Reshaping a minibinder against a cyclic nucleotide-binding protein

The surface our binder covers has two neighboring parts: a long helical stretch, where leucines and isoleucines lie among arginines, and a short helix running into a more polar loop. It belongs to a cyclic nucleotide-binding protein from the Rhizobium/Agrobacterium group. Nobody has measured binding here, and every structure and outcome we will see comes from a predictive model.

Here is the target: MLLREEVELLRNIPYFNRVDPCKLKLLAFASHRISYEPGDMIFAQGDVPEATFVLLSGNVRLTASSPCGRCETTQAEPNSMLGEMCLLSDQPRAMTATALTNVEALKIGRDCLLRLVSDNPRMSFEISRVLAETLRDRIGGLGKRFSQEAIL

And here is the starting design, a 91-residue minibinder: ESLVKTVLRDLIRDMRRLRRNGNPFEYRIALMLFSPLYSSHNISLEDVFRDLDDDEDNEEIMEDIREYLRRLRSNPEYQERQERIYRLFYV

The two are predicted to dock like this:
């Protein structure tokens, strides 16, 4: 069945690896497999976040420009989730995502994801745990990367 | 909304740890991360703390959050720092 492959891909993602297979089938059913070619834009800085993406293969470049002209660049790797934090904060996309290679992704709609999570307390708990861990890790990582003057 | 409140409560638990024996710099970063989640949703700070386990630092953390939010509204330097943190953390 088509959903079996997608369920297995979702189980490789920390957000979903402890979620009930039945719920993963629902999530996979609501998601869409999308391919991008090098140079294709996946989403733009400032966009209203409508979806999050599970990167199945390929590499994505994340770039941002600030009002002072600074550009920030980082990279997203396969088997990771992309754009999920903007869904949580409900604020515009912080960065532009551009395919560096051929990219395969599962596109998961914002409304479908949030509704499914809202209806399923155990799923909500598992996802919130991973989100909190992600924020904790980023706090530690930022403390190592930047001097106090650069932030404060 | 329920998801956001849960994440905010976990962030407060991290702030307790950072306040007691962590890097003060990381504590300030945690305060900055609190704002985008809190401000984007119609969430009361009282509701977030109501269902949180009791801790001697809760009152001080709540006051630190209120002070940060106050400064954010009135101080362009804080707004600039907030936007920078947002770009680095909220993809």

The binder's helix 1 lies against target L88 and the stretch from S128 to R136. Its helix 2 reaches from target L152 past I139 to S89, while helix 5 and the tail meet target L142, F146 and the loop around Q91. Each trial makes one or more swaps in the binder and is compared with the baseline, the best design so far.

Trial 1, V7Y+E26M+R84T, ranks far worse. In the baseline, binder V7 sits against target L88, S128 and L131, binder E26 rests on target I139, and binder R84 has no steady partner. The variant has no reliable placement on the target, so we have no new contacts to read. Tyrosine may be too bulky for the valine's spot, but we cannot separate the three swaps.

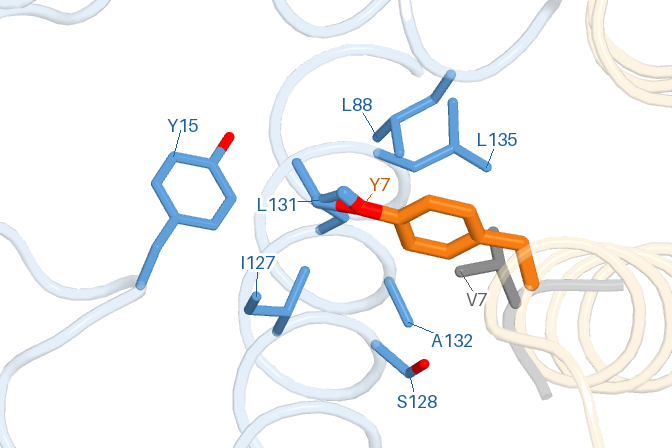
V7Y near target L88, S128 and L131, with the old side chain in gray, the new one in orange and target residues in blue. Dashes in these pictures mark polar contacts in a single prediction; a bond that most other predictions lack is treated as absent in the text.

In trial 2, L18Y is expected to help. The leucine, on helix 1, only grazes target I139, whereas the tyrosine packs against it, plausibly because the longer, flat side chain spans the gap. Binder D10 also gains a salt bridge to target R136, though a few nonpolar contacts elsewhere drop away. Y18 joins the baseline.

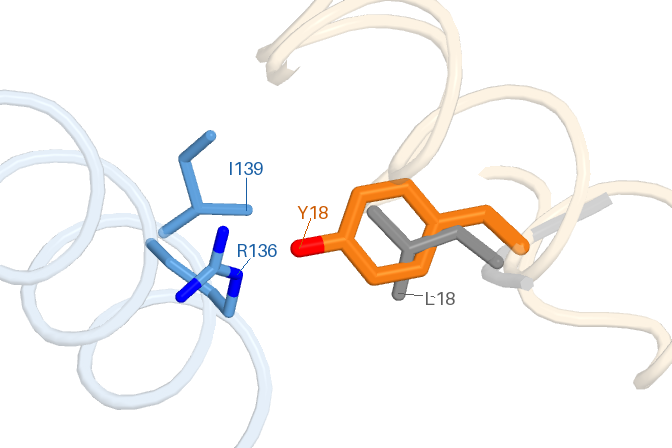
L18Y beside target R136 and I139.

With E26I in trial 3, the modelled interaction gets much weaker. The glutamate on helix 2 lay against target I139, so isoleucine might seem a natural partner, yet the model can no longer place the binder with confidence. Perhaps this spot needs glutamate's charge together with its flexible, unbranched stem; the contacts do not settle it.

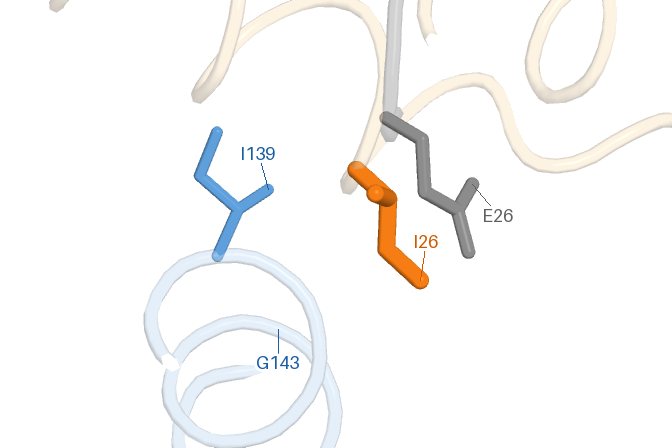
E26I with target I139 and G143.

Trial 4 makes Y18E, which is computed to be strongly unfavorable. The tyrosine's packing on target I139 disappears, the glutamate finds no steady partner, and binder D10 loses its bridge to target R136. Together with the leucine result, this suggests that position 18 benefits from a large, uncharged side chain that reaches I139.

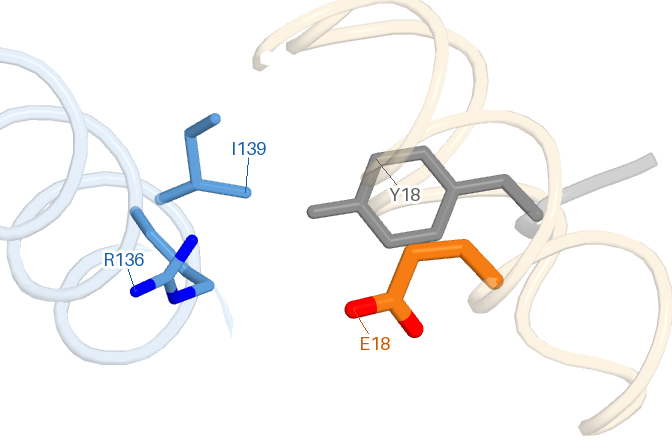
Y18E next to target R136 and I139.

V7F, in trial 5, is expected to give a much weaker binder. The valine touches target L88 and S128, while the phenylalanine meets L131 and L135 instead. Binder L3 and V4 both lose hold of target L88, and L3 leaves target L131 too. The ring is suitably nonpolar, so the likely trouble is its size, which may shift helix 1.

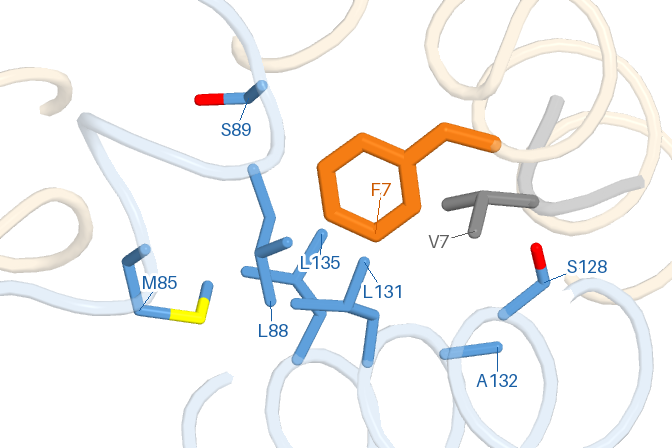
V7F among target L88, S128, L131 and L135.

Trial 6 brings R84F, and it ranks worse. On helix 5, the arginine has no lasting target contact, and the phenylalanine merely brushes target E72. Helix 1 contacts shuffle, and binder D10 loses its salt bridge. We may be trading a soluble side chain for a greasy ring with little to bury it against.

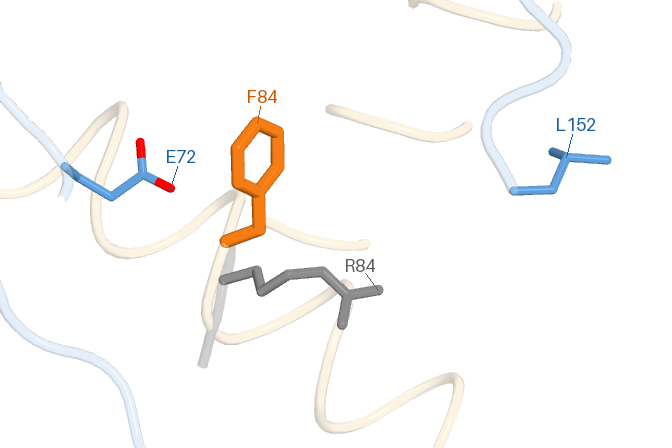
R84F with target E72 and L152.

Trial 7, L3F+V7Q+F25L, is expected to hurt badly. In the baseline, binder L3 and V7 share target L88, and binder F25 covers target G143 and F146. No dependable complex emerges for the variant. Every replacement of V7 so far has accompanied a steep fall, although here the other swaps could equally be responsible.

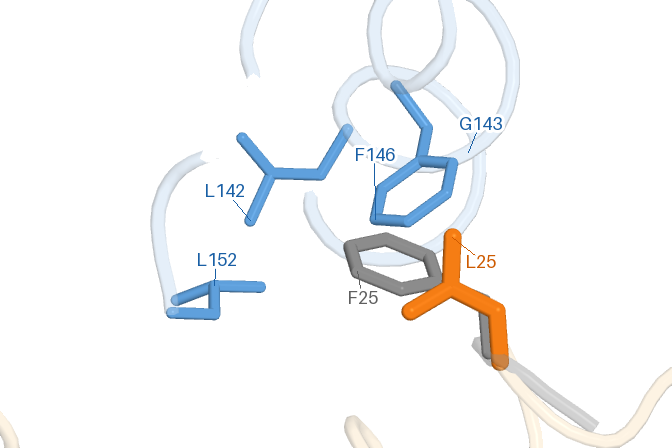
F25L near target G143 and F146, with the variant laid onto the earlier design's pose.

For S40I+Y86F in trial 8, the ranking is about level. On helix 2, isoleucine packs against target D90 and Q91, which serine only skimmed. On helix 5, phenylalanine keeps the tyrosine's packing on target Q91 and A94 but lacks the hydroxyl that hydrogen-bonded to the backbone of P92. Gain and loss may cancel. Notice that binder L3 and V4 lose the same contacts as with V7F, so those losses alone cannot explain that earlier fall. The baseline stays.

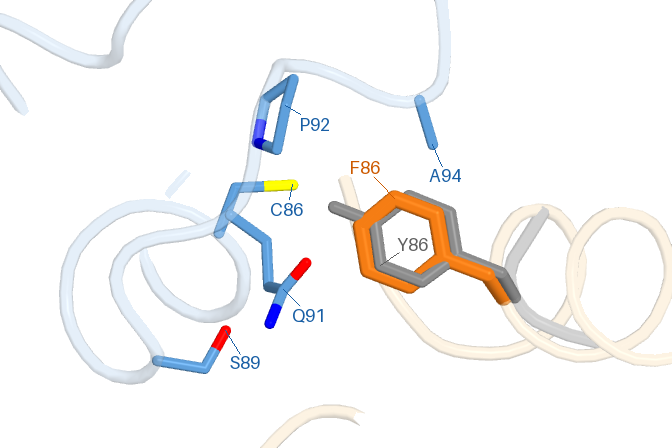
Y86F beside target Q91, P92 and A94.

Trial 9, V4S, leaves the modelled interaction essentially unchanged. The valine on helix 1 packs against target L88, and the serine hydrogen-bonds to that residue's backbone instead, apparently a fair exchange. Binder D10 loses its salt bridge here as well, which suggests the bridge is dispensable. We keep the valine.

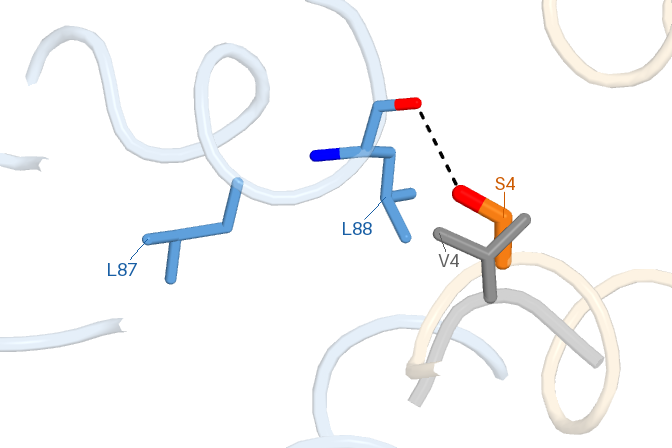
V4S with target L87 and L88.

In trial 10, L3H+E26R is computed to be highly unfavorable. Binder L3 was packed against target L88 and L131, and binder E26 against target I139; now the binder's position is uncertain. Histidine brings polarity into a greasy patch, and arginine reverses a charge near a helix already rich in arginines. Either could do the damage.

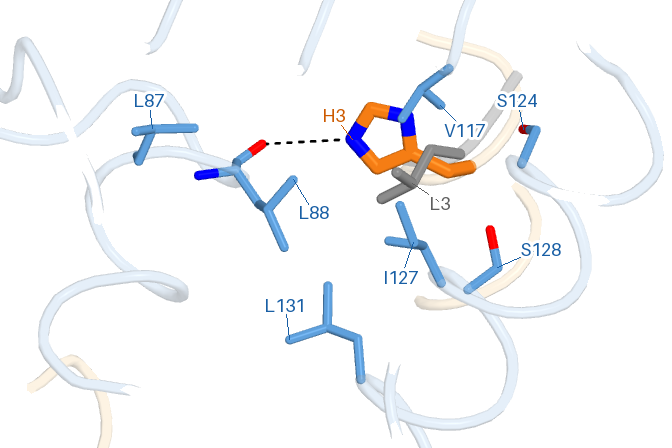
L3H among target L88, V117, I127 and L131.

S40D, in trial 11, ranks about the same. Where the serine made only glancing contact, the aspartate hydrogen-bonds to target S89 and Q91, but it also sits close to the negative charge of target D90. Repulsion may offset the new bonds, and the swap is not carried forward.

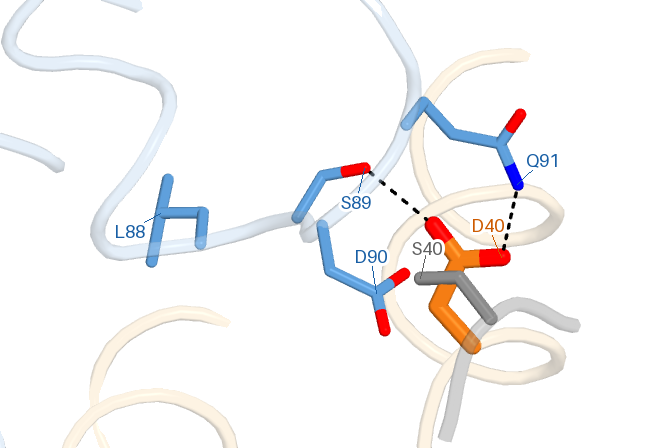
S40D facing target S89, D90 and Q91.

Trial 12 pairs F25T+L37I, and the result is expected to be a stronger binder. Both swaps lie on helix 2. Threonine keeps the phenylalanine's contact with target F146 while giving up G143, and isoleucine packs on target L88 just as leucine did. Toward the other end of the chain, binder L88 picks up target E72 and binder V91 picks up target L82. The binder may be settling a little differently, but the contacts do not reveal which swap matters. Both enter the baseline.

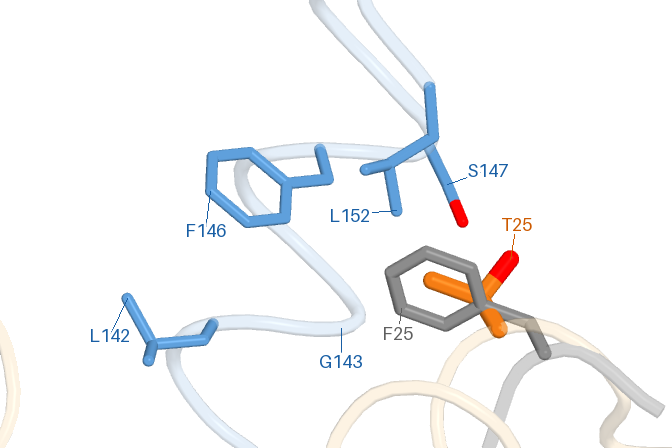
F25T near target G143 and F146.

With S2L+D14P in trial 13, the modelled interaction weakens sharply. Leucine adds packing on target P121 and S124, where serine hardly reached. Proline still touches target R136 but loses the aspartate's salt bridge to it. Proline also lacks the backbone NH that a helix relies on, so D14P is the likelier culprit, though it is not tested alone.

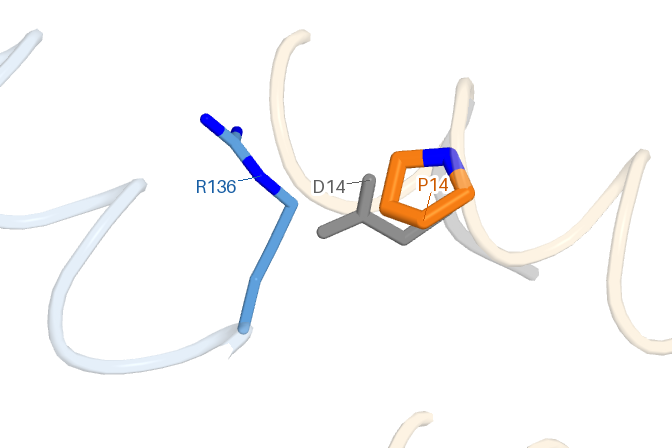
D14P beside target R136.

Trial 14, R17L+Y86F+F89L, is computed to be roughly neutral. Leucine at binder position 17 removes a positive charge from beside target R136 without making a steady contact. Binder F86 packs on target Q91, as the tyrosine did, and on A94. Binder L89 keeps the phenylalanine's packing on target R138, I139 and L142 and its backbone hydrogen bond to R138. It gives up target L135, which binder L33 now touches, perhaps compensating for the smaller side chain. None of these swaps is kept.

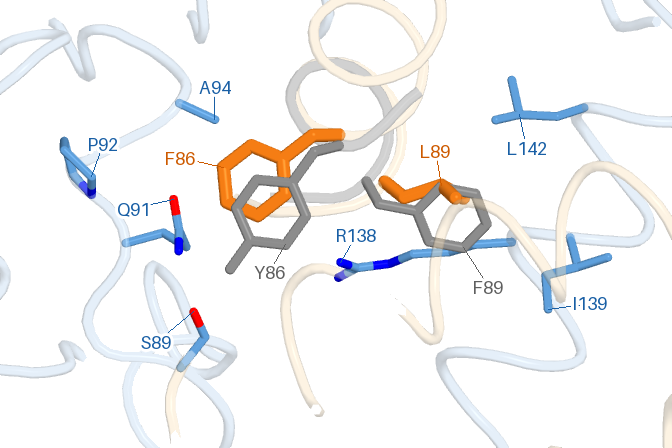
F89L and Y86F with target Q91, A94, R138, I139 and L142.

I85M, in trial 15, is expected to make little difference. The isoleucine on helix 5 touches target F146, while the methionine has no consistent partner. That contact therefore seems to contribute little, and the baseline stands.

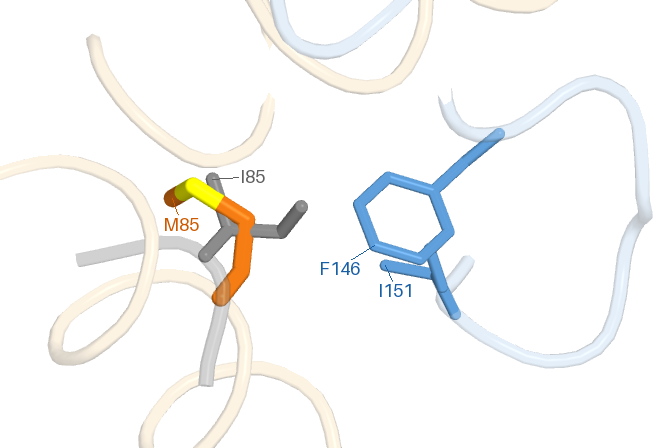
I85M near target F146 and I151.

Trial 16 combines R17D+Y86H+Y90F and ranks better. Binder D17 has no steady contact, but the like-charge pairing with target R136 is gone. Binder H86 keeps the tyrosine's packing on target Q91, adds A94, and hydrogen-bonds to the backbone of P92, a bond the tyrosine made in earlier designs but not in this baseline. In the tail, binder F90 stays on target M85, adds S89 and Q91, and forms a backbone-to-backbone hydrogen bond with A94. A closer fit to the loop and less repulsion could both contribute, so the credit is shared and all three are kept.

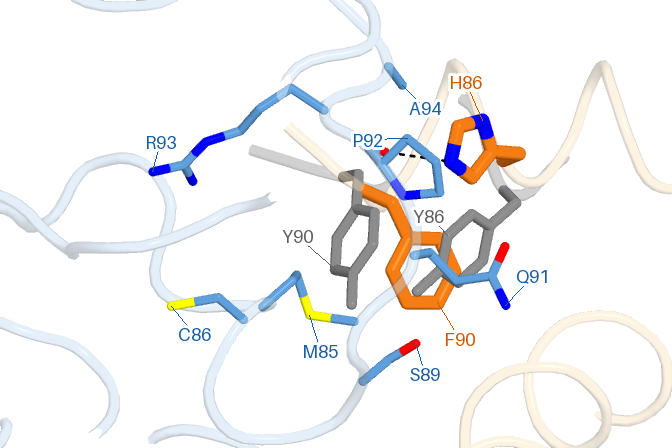
Y90F and Y86H against target M85, S89, Q91, P92 and A94.

That makes our best design R17D+L18Y+F25T+L37I+Y86H+Y90F. It ranks far better than the start, and its interface is predicted with confidence.

Here is its sequence: ESLVKTVLRDLIRDMRDYRRNGNPTEYRIALMLFSPIYSSHNISLEDVFRDLDDDEDNEEIMEDIREYLRRLRSNPEYQERQERIHRLFFV

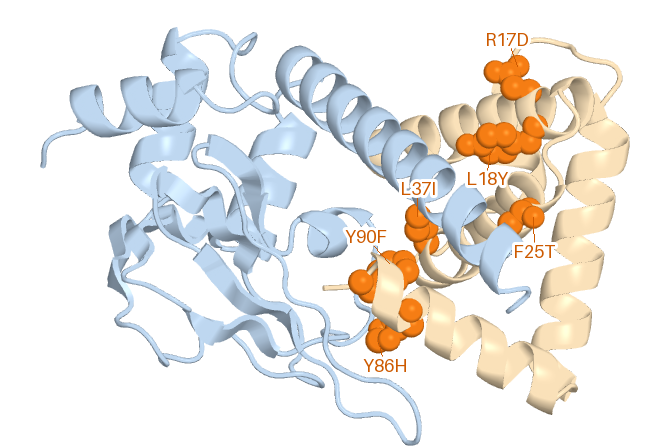
The whole final complex, with the target in pale blue, the binder in pale orange and side chains that differ from the start as orange spheres.

So what does this target want? Along its long helical stretch, the predictions favor nonpolar side chains of the right size. Binder L3 and V7 sit against target L88 and S128, with I37 also on L88. Binder Y18, the one improvement tested alone, joins I29, L33 and F89 around target I139, while binder L88 covers target L142 and F146. The predictions also favor keeping E26 beside target I139 and, less certainly, D14 paired with target R136.

At the target's loop, they favor rings and backbone hydrogen bonds, as supplied by binder H86 and F90. Those two, like D17, T25 and I37, are supported only in combination. Binder positions 4, 40 and 85 look more forgiving. The changes to avoid, on these predictions, are a bulky ring at 7, glutamate at 18, isoleucine at 26, phenylalanine at 84 and, probably, proline in the middle of helix 1.